# Mutating an antibody against a DRTGG domain-containing protein

The target is a DRTGG domain-containing protein from Desulfoluna.

Target sequence: MKLADIVNVLDAKLLAGEQHLDREFEICRGSDLMSDILAYFADGGVVLTGLPTLQAVRTAAVSGVGGLVFVRGKQPSGDVVALARKEEIPLMMTSLSMFVACGRLYSSGMAGHNGER

Starting antibody Fv, numbered sequentially along each chain: VH: DVQLQESGPSLVKPSQTLSLTCSVTGDSSTIVYWSWIRKFPGNRLEYMGYVDIAGKKFYNPSLKSRISITRDTSKNQYYLDLNSVTTEDTATYYCANDIGRYWGQGTLVTVSA VL: DIVLTQSPATLSVTPGNSVSLSCRASQSVRFSLHWYQQKSHESPRLLIKFANIRMSGIPSRFSGSGSGTDFTLSINSVETEDFGMYFCQQSYSKHVTFGGGTKLEIK

In silico complex, binder last:
């Protein structure tokens, strides 16, 4: 799925990464556990989290996360957005819950780790 | 919620430029594409093109270099210019956002001598 | 160009019955297939996005299914306000295209 399609599927607000609307993603994961992001997300996929924090963005940058979604309408502070821009990580927010957001992406053809369906 | 409203002429002469404005009101914070779509007599829909939030553009190849789509973010408006029109450009013109989540009411443009 | 072929062109139904509308793509569009309703003198209304995601405010009697090249819009227990034109649209390509439409009319 293109970044633009993910934004549309999730009814999301794109906060950073507007120059990357054509970037393609196949892998998606949801986790609020930073150790999961650090250890298992080095595939350039999309990560959904309820933690709109600097640490979430820093962890995404170190792990090679290709796109970051903040769920449940969690508005990040301006410094979180600024860091995502600096690290070239597309960042969006959605009012959807984790389950609904992941469900929509799964139903639109995205897969879990290693292409798991 | 987002509201879209087309404005511009309803009658244009052949060889002239058709110029339309779309005014966007409401919360547009989720919009990443600003598009124009037209409906010909006989219920055929044609996607004309877009400008995206980064300023990148796509134009339908059938319209070639006749089309220009531009945005003025300070006025919450975006525009269609279609050059060198013929009677075959007679259609109802819609502004729309993204995949067509939001549509204007449409404006009928007749191209006639 | 990706050609979308809708069938049937016209579908006559008695209110209360269920119907299925078909959209076939000339090549895979994966899940990037969307369904619209357009009634006389109205703008198109997005019903279903990305094959199966029903838009907010759309009645649950509308559902979408399919992927790749074959897609279906289902309407369970058709109501009188459902009559009108139905279009499919693909957005897999930047060159977005629409189907020719199916007219849903009262029997």
């Amino acid at each position: 799925m293109k970044l633009a399609d993910i934004v549309n599927v999730l009814d999301a607000k794109l906060l950073a990464g507007e120059q990357h609307l054509d970037r393609e993603f196949e892998i998606c994961r949801g986790s609020d556990l930073m150790s999961d992001i650090l250890a298992y997300f080095a595939d350039g996929g999309v990560v959904l989290t309820g933690l709109p924090t600097l640490q979430a963005v820093r962890t995404a940058a170190v792990s090679g996360v290709g796109g970051l979604v903040f769920v449940r309408g969690k508005q990040p502070s301006g410094d979180v957005v600024a860091l995502a821009r600096k690290e070239e990580i597309p960042l969006m927010m959605t009012s959807l819950s984790m389950f609904v957001a992941c469900g929509r992406l799964y139903s639109s053809g995205m897969a879990g780790h290693n292409g798991e369906r | 919620d987002v509201q879209l409203q087309e404005s511009g002429p309803s009658l244009v002469k052949p060889s002239q430029t058709l110029s339309l404005t779309c005014s966007v009101t409401g919360d547009s914070s989720t919009i990443v594409y600003w598009s124009w779509i037209r409906k010909f007599p006989g219920n055929r829909l044609e996607y004309m093109g877009y400008v995206d939030i980064a300023g990148k553009k796509f134009y339908n190849p059938s319209l070639k270099s006749r089309i220009s789509i531009t945005r003025d973010t300070s006025k919450n408006q975006y525009y269609l210019d279609l050059n060198s029109v013929t009677t075959e450009d007679t259609a109802t013109y819609y502004c729309a956002n993204d995949i067509g989540r939001y549509w204007g009411q449409g404006t009928l443009v007749t191209v006639s001598a | 160009d990706i050609v979308l072929t809708q069938s049937p062109a016209t579908l006559s139904v008695t209110p209360g019955n269920s119907v299925s509308l078909s959209c076939r793509a000339s090549q895979s569009v994966r899940f990037s297939l969307h369904w619209y309703q357009q009634k006389s003198h109205e703008s198109p209304r997005l019903l279903i996005k990305f094959a199966n995601i029903r838009m907010s405010g759309i009645p649950s009697r509308f559902s979408g299914s399919g992927s790749g090249t074959d897609f279906t819009l289902s309407i369970n227990s058709v109501e009188t306000e459902d009559f009108g034109m139905y279009f499919c649209q693909q957005s897999y390509s930047k060159h977005v295209t629409f189907g020719g439409g199916t007219k849903l009319e009262i029997k």

All structures and outcomes here are computed rather than measured, so real binding may differ.

## 1. Heavy-chain D52E

Heavy-chain D52E is expected to reduce affinity. In the starting antibody, our first working design, this CDR-H2 aspartate rests against target L21. With glutamate, the antibody docks differently and the residue meets target L38 instead. The charge is unchanged, so the extra length is the likely problem. D52 stays.

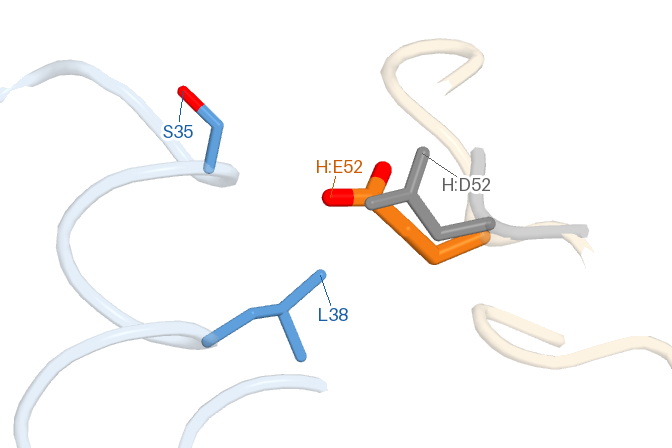
Heavy-chain D52E near target S35 and L38, with the old side chain gray, the new one orange and target residues blue. The close-ups each come from a single predicted structure, whose polar contacts are dashed; the text counts only contacts that most of the models share.

## 2. Heavy-chain T30M and light-chain R30W + F31T + S32N

This design is predicted to bind much more weakly, and the model cannot place it reliably. Heavy-chain T30 had touched target A12. Light-chain F31 had covered target S107, S108 and G109, while its CDR-L1 neighbors R30 and S32 only grazed target M1 and D5. Losing the phenylalanine's broad face may matter, but the mutations cannot be judged separately. None is kept.

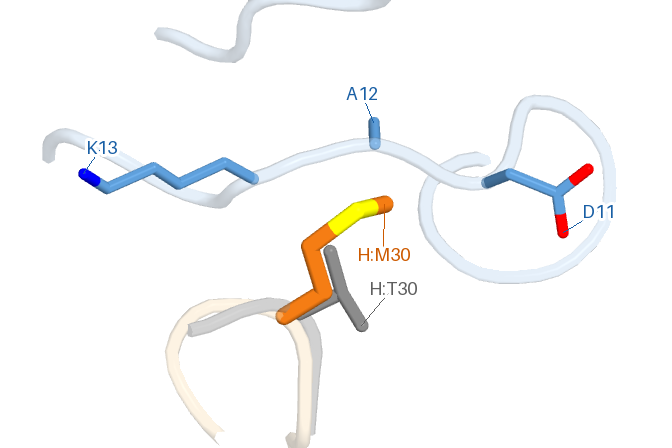
Heavy-chain T30M overlaid on the earlier pose, near target D11, A12 and K13.

## 3. Heavy-chain T30S + I53L + K56T and light-chain R30G

The predicted effect is strongly negative, with no dependable docking. The mutations alter the contacts of heavy-chain T30 with target A12 and heavy-chain I53 with target E18, and remove the charge that pairs heavy-chain K56 with target D22. Light-chain R30 had only brushed the target. Several modest losses may add up, and the set is dropped.

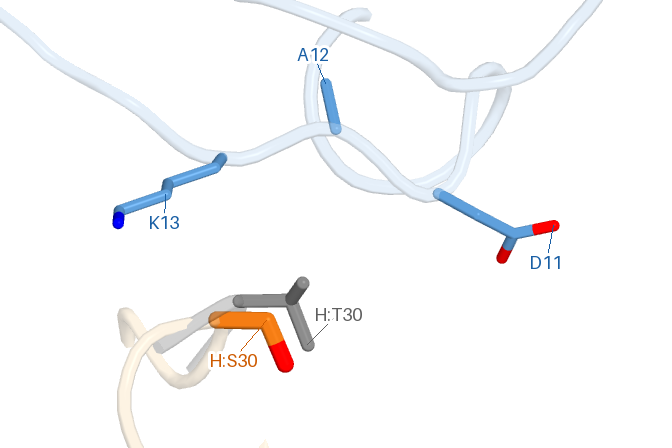
Heavy-chain T30S overlaid on the earlier pose, beside target D11, A12 and K13.

## 4. Light-chain F50H + I53N

Together these mutations are expected to hurt badly. In CDR-L2, F50 lies against target D5, N8 and V9, and I53 against target V9 and R104. Both replacements are more polar, and the binding position becomes uncertain. The helical surface around target V9 probably needs nonpolar cover, so the original pair stays.

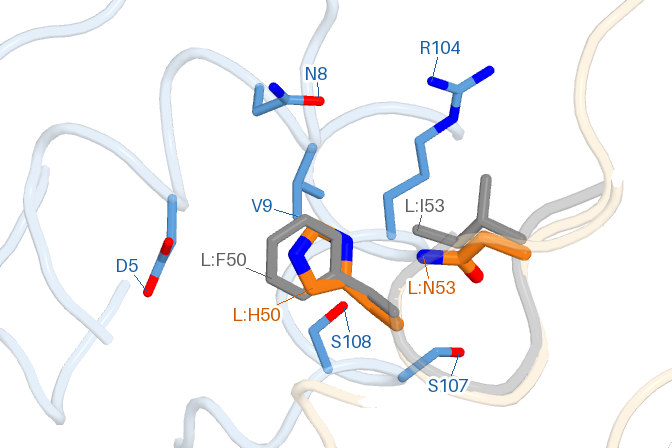
Light-chain F50H + I53N overlaid on the earlier pose, with target D5, N8, V9 and R104.

## 5. Heavy-chain S29N

Heavy-chain S29N is predicted to impair binding severely. The CDR-H1 serine sits against K13, on a target strand, and with asparagine no convincing complex emerges. Both residues are polar, which suggests a shortage of room or a disturbed loop shape. Serine is retained.

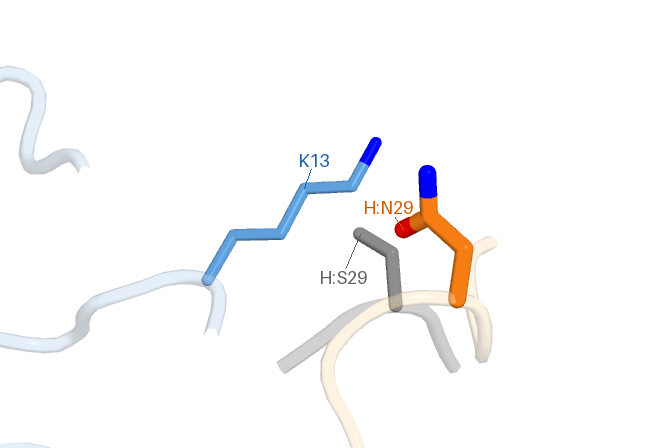
Heavy-chain S29N overlaid on the earlier pose, next to target K13.

## 6. Heavy-chain S28T + G55D

This pair is expected to reduce affinity sharply. Neither position holds a consistent target contact before or after, yet the antibody docks differently, so the contacts do not explain the result. Glycine permits backbone angles that other residues resist, and replacing it might reshape CDR-H2. Both mutations are discarded.

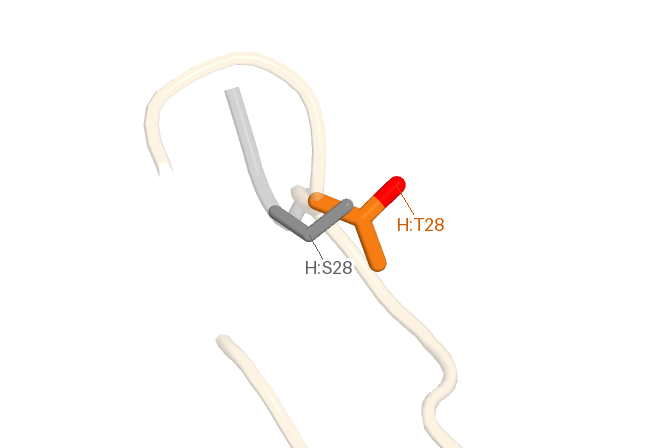
Heavy-chain S28T, with no target residue close enough to be drawn.

## 7. Heavy-chain Y33T + K56I + I99W and light-chain F50L

Much weaker binding is predicted, without a trustworthy pose. The design removes the heavy-chain Y33 ring from target A4 and the light-chain F50 ring from target D5, N8 and V9. It also gives up the heavy-chain K56 salt bridge to target D22 and puts a bulky tryptophan where heavy-chain I99 met target N8. Any of these could be responsible, and the working design is unchanged.

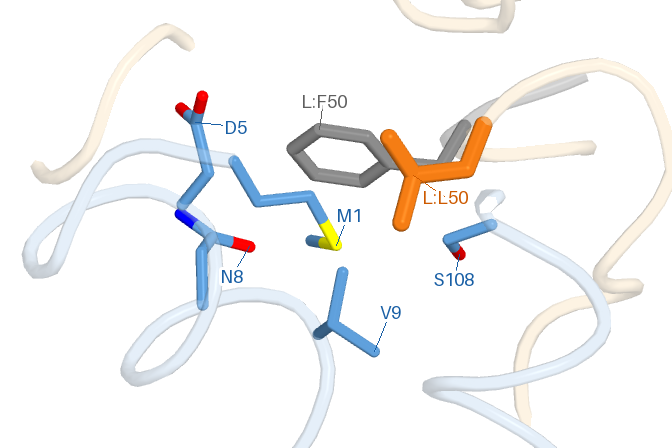
Light-chain F50L overlaid on the earlier pose, near target D5, N8 and V9.

## 8. Heavy-chain V32I

Heavy-chain V32I is expected to enhance affinity. The CDR-H1 valine touched target L14 and L21. Isoleucine keeps L14 and trades L21 for A4 and V7 on the target helix. Elsewhere, the backbone of light-chain Y92 gains a hydrogen bond to target K2. One extra carbon seems to fill this hydrophobic patch better while preserving valine's branched shape. This becomes the working design.

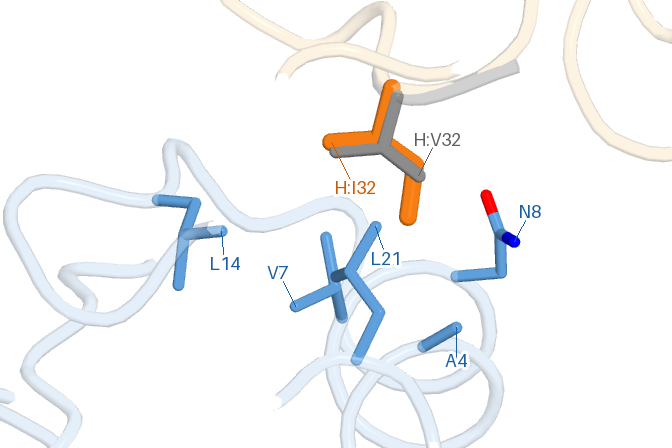
Heavy-chain V32I among target A4, V7, L14 and L21.

## 9. Heavy-chain I53H + R101Y and light-chain F50W + I53L

These mutations are predicted to impair binding greatly. The antibody shifts to another surface. Heavy-chain position 101 exchanges its salt bridge with target D11 for contact with R58 and a hydrogen bond to E87, while light-chain W50 lies against target S63 and G64 and bonds to the A61 backbone. Position 53 of each chain is left only skimming the target. The new hydrogen bonds apparently do not make up for the lost site, and the set is dropped.

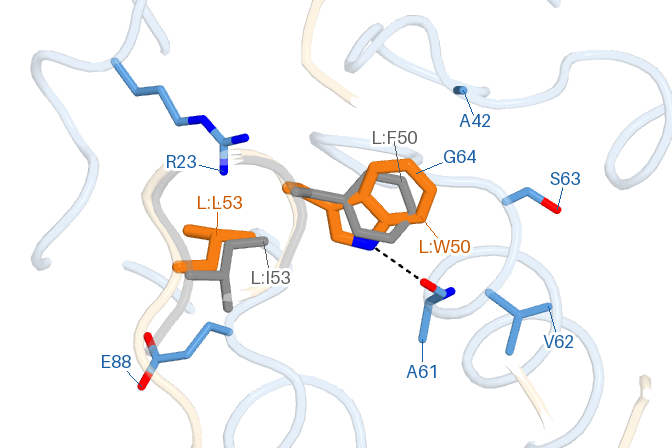
Light-chain F50W + I53L near target R23, A61, S63, G64 and E88.

## 10. Heavy-chain I32F + Y33F and light-chain S32G + K49R

The predicted effect is negative. Again the antibody relocates: heavy-chain F32 and F33 leave the patch around target A4 for one around V62. Light-chain R49 pairs with target E87 instead of D11, and light-chain G32 scarcely reaches the target. Phenylalanine may be too large for the space isoleucine filled, although this design cannot isolate that effect. Nothing is carried forward.

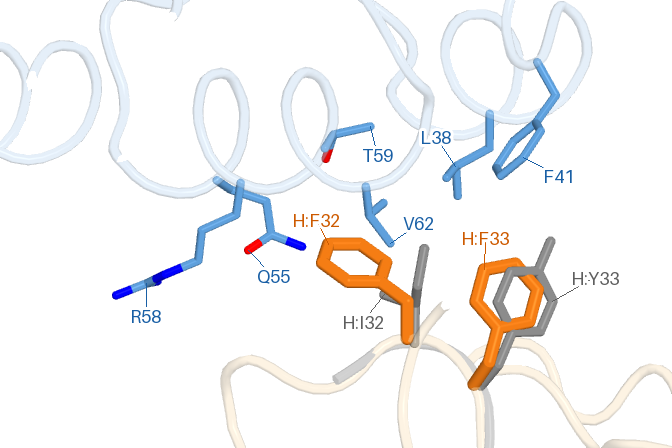
Heavy-chain I32F + Y33F with target L38, R58, T59 and V62.

## 11. Light-chain K49H

Light-chain K49H is expected to hurt substantially. This framework lysine forms a salt bridge with target D11 and a hydrogen bond to the target N8 backbone, despite the like charge of target R104 nearby. Histidine is shorter and mostly neutral, and in the altered pose it just brushes target A61. Lysine's reach and charge both appear useful, so it stays.

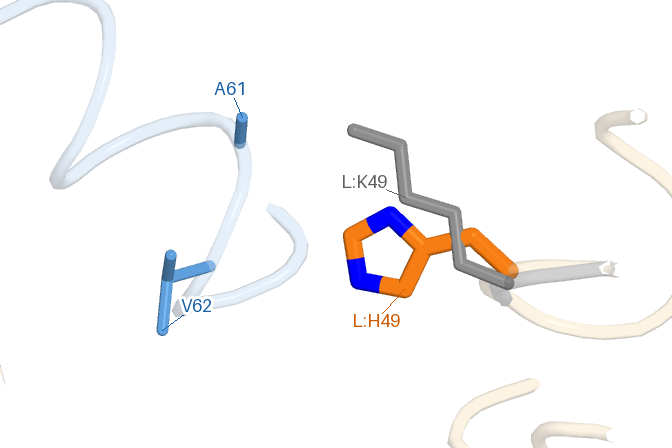
Light-chain K49H near target A61 and V62.

## 12. Light-chain F31G

With light-chain F31G, the antibody is predicted to bind more weakly. Glycine cannot replace the ring's contact with target S107, S108 and G109, at the end of a helix. Light-chain N52 also loses its hydrogen bond to the target S107 backbone, suggesting that the ring helps hold neighboring contacts in place. F31 is retained.

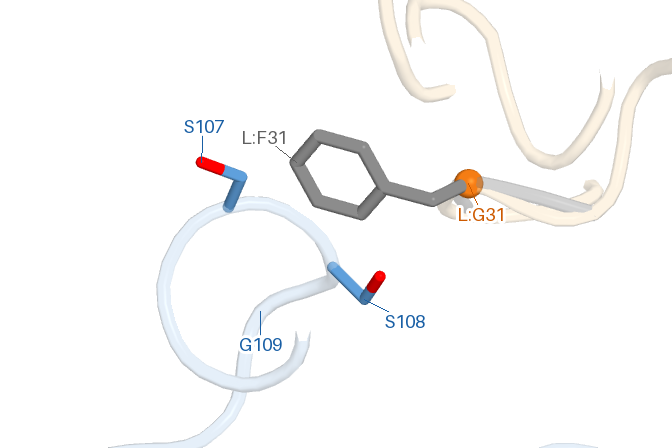
Light-chain F31G opposite target S107, S108 and G109.

## 13. Light-chain F50N

Light-chain F50N is expected to reduce affinity considerably. Phenylalanine spanned target D5, N8 and V9, whereas asparagine finds no lasting contact and the pose changes. This mutation stands alone, so it supports what designs 4, 7 and 9 could only suggest: the site seems to suit phenylalanine's size and flat, nonpolar face. The working design keeps F50.

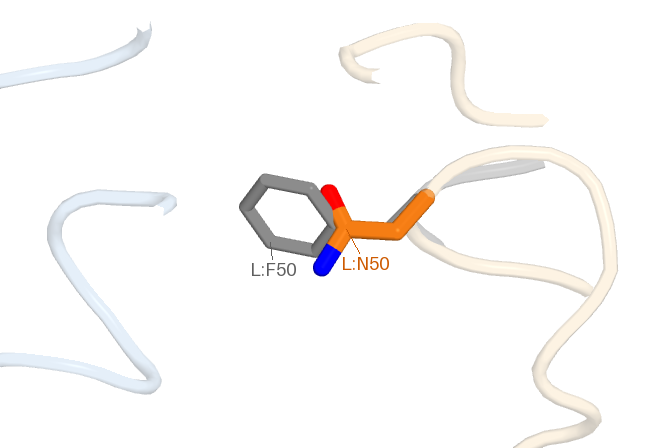
Light-chain F50N, with no target residue near enough to be drawn.

## 14. Heavy-chain Y33N and light-chain S32N

This pair is predicted to improve binding. Light-chain S32 had only grazed target D5, and the longer asparagine forms a hydrogen bond with it. Heavy-chain N33 gives up the tyrosine's contact with target A4. Elsewhere, heavy-chain T30 gains contact with target K13, heavy-chain I99 leaves target N8, and light-chain Y92 loses its bond to target K2.

The bond to D5 is a plausible source of the gain, but it is not tested alone, and S32N did not rescue design 2. Both mutations enter the working design.

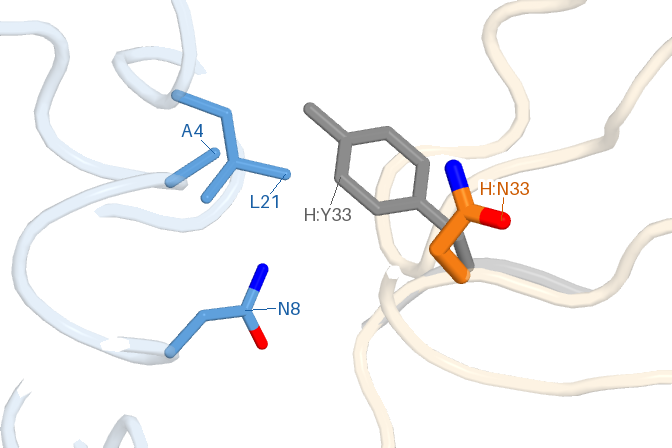
Heavy-chain Y33N near target A4, N8 and L21.

## 15. Heavy-chain S29Q

The predicted effect of heavy-chain S29Q is strongly negative. Like asparagine in design 5, glutamine in place of the serine beside target K13 leaves the docking unresolved. Two larger amides now give the same result, which strengthens the inference that this position needs a small residue. S29 stays.

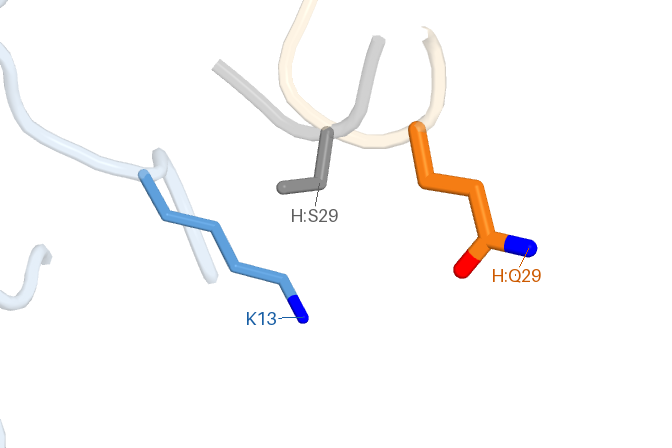
Heavy-chain S29Q overlaid on the earlier pose, beside target K13.

## 16. Heavy-chain N33Y + D98N + R101T and light-chain M55Q

This combination is expected to enhance affinity. The restored heavy-chain Y33 rests on target A4 and L21. In CDR-H3, D98 had only brushed target N8, and N98 forms a hydrogen bond with it, perhaps because an amide can donate as well as accept. Heavy-chain R101T gives up a salt bridge to target D11, and heavy-chain T30 loses target K13. Light-chain position 55 has no stable contact either way.

The new contacts may outweigh these losses, though no single mutation can be credited. All four join the working design.

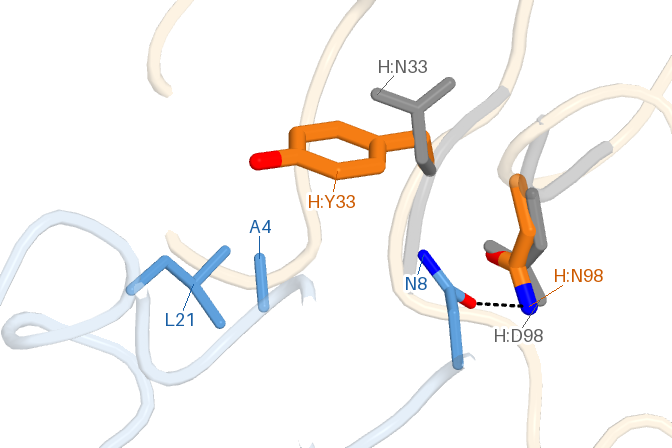
Heavy-chain N33Y + D98N with target A4, N8 and L21.

## 17. Heavy-chain D52V + K56L and light-chain F31N + F50K

This design is predicted to bind far more weakly, and its placement is unreliable. Heavy-chain D52 had touched target L21, while heavy-chain K56 by now only skimmed target Q19 and D22. The likelier cause is the loss of both light-chain rings, F31 from target S107 to G109 and F50 from around target V9, since designs 12 and 13 point to a need for each. The set is discarded.

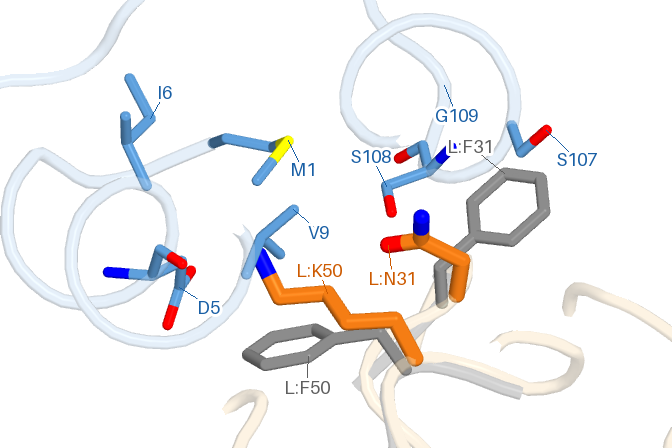
Light-chain F50K + F31N overlaid on the earlier pose, near target D5, V9, S107 and S108.

## 18. Heavy-chain D52T

Heavy-chain D52T is expected to leave affinity about the same. Threonine rests against target L21 just as aspartate does. Taken with design 1, this suggests that a short side chain matters more here than a negative charge. The working design keeps D52.

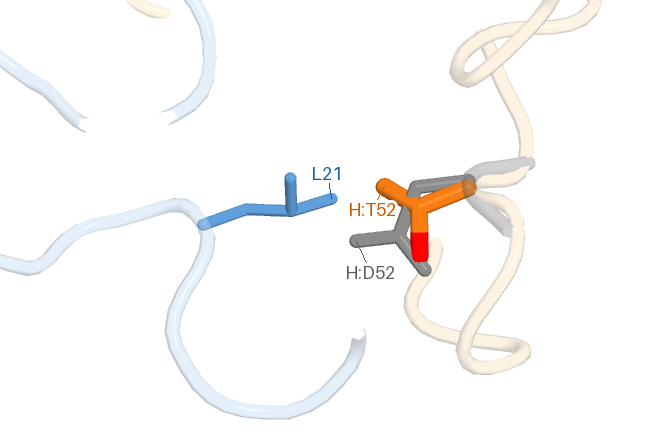
Heavy-chain D52T against target L21.

## The final design

The best design overall is design 16, which carries heavy-chain V32I + D98N + R101T and light-chain S32N + M55Q relative to the start. It is predicted to bind much more tightly than the starting antibody, and its interface is modelled with confidence.

Final sequence: VH: DVQLQESGPSLVKPSQTLSLTCSVTGDSSTIIYWSWIRKFPGNRLEYMGYVDIAGKKFYNPSLKSRISITRDTSKNQYYLDLNSVTTEDTATYYCANNIGTYWGQGTLVTVSA VL: DIVLTQSPATLSVTPGNSVSLSCRASQSVRFNLHWYQQKSHESPRLLIKFANIRQSGIPSRFSGSGSGTDFTLSINSVETEDFGMYFCQQSYSKHVTFGGGTKLEIK

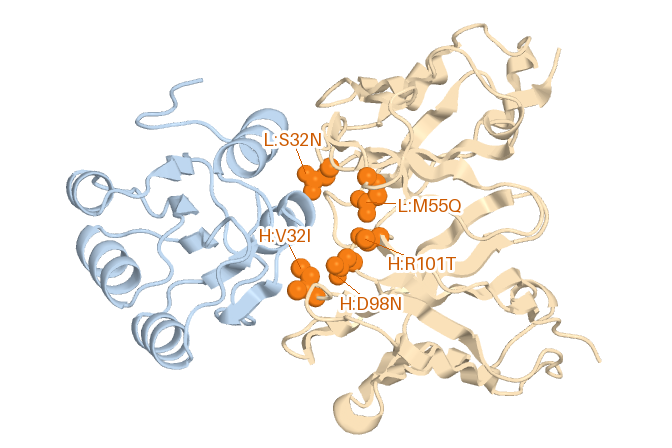
The final complex, with the target pale blue, the antibody pale orange and side chains that differ from the start as orange spheres.

## What this target wants from a binder

The predictions favor nonpolar cover over the target's first helix and the surfaces beside it. On the heavy chain, this means isoleucine at 32 against target A4, V7 and L14, with Y33 alongside on A4 and L21, although that tyrosine appears less essential. On the light chain, it means phenylalanine at 50 over target D5, N8 and V9, and at 31 over target S107 to G109. Light-chain I53 adds contact with target V9 and R104.

Among polar contacts, the clearest predicted preference is for light-chain K49, which reaches target D11 and the N8 backbone. Asparagines at light-chain 32 and heavy-chain 98 bond to target D5 and N8, though each was favored only alongside other mutations. Light-chain R30 and K94 form salt bridges with target E24 and D22, but their individual value is untested. Heavy-chain R101 can give up its bridge to D11, at least within design 16.

The predictions also favor a small serine at heavy-chain 29 and a short aspartate or threonine at heavy-chain 52. They argue against lengthening either side chain, replacing either light-chain phenylalanine at 31 or 50, putting histidine at light-chain 49, or assuming that loop residues without target contacts are free to change.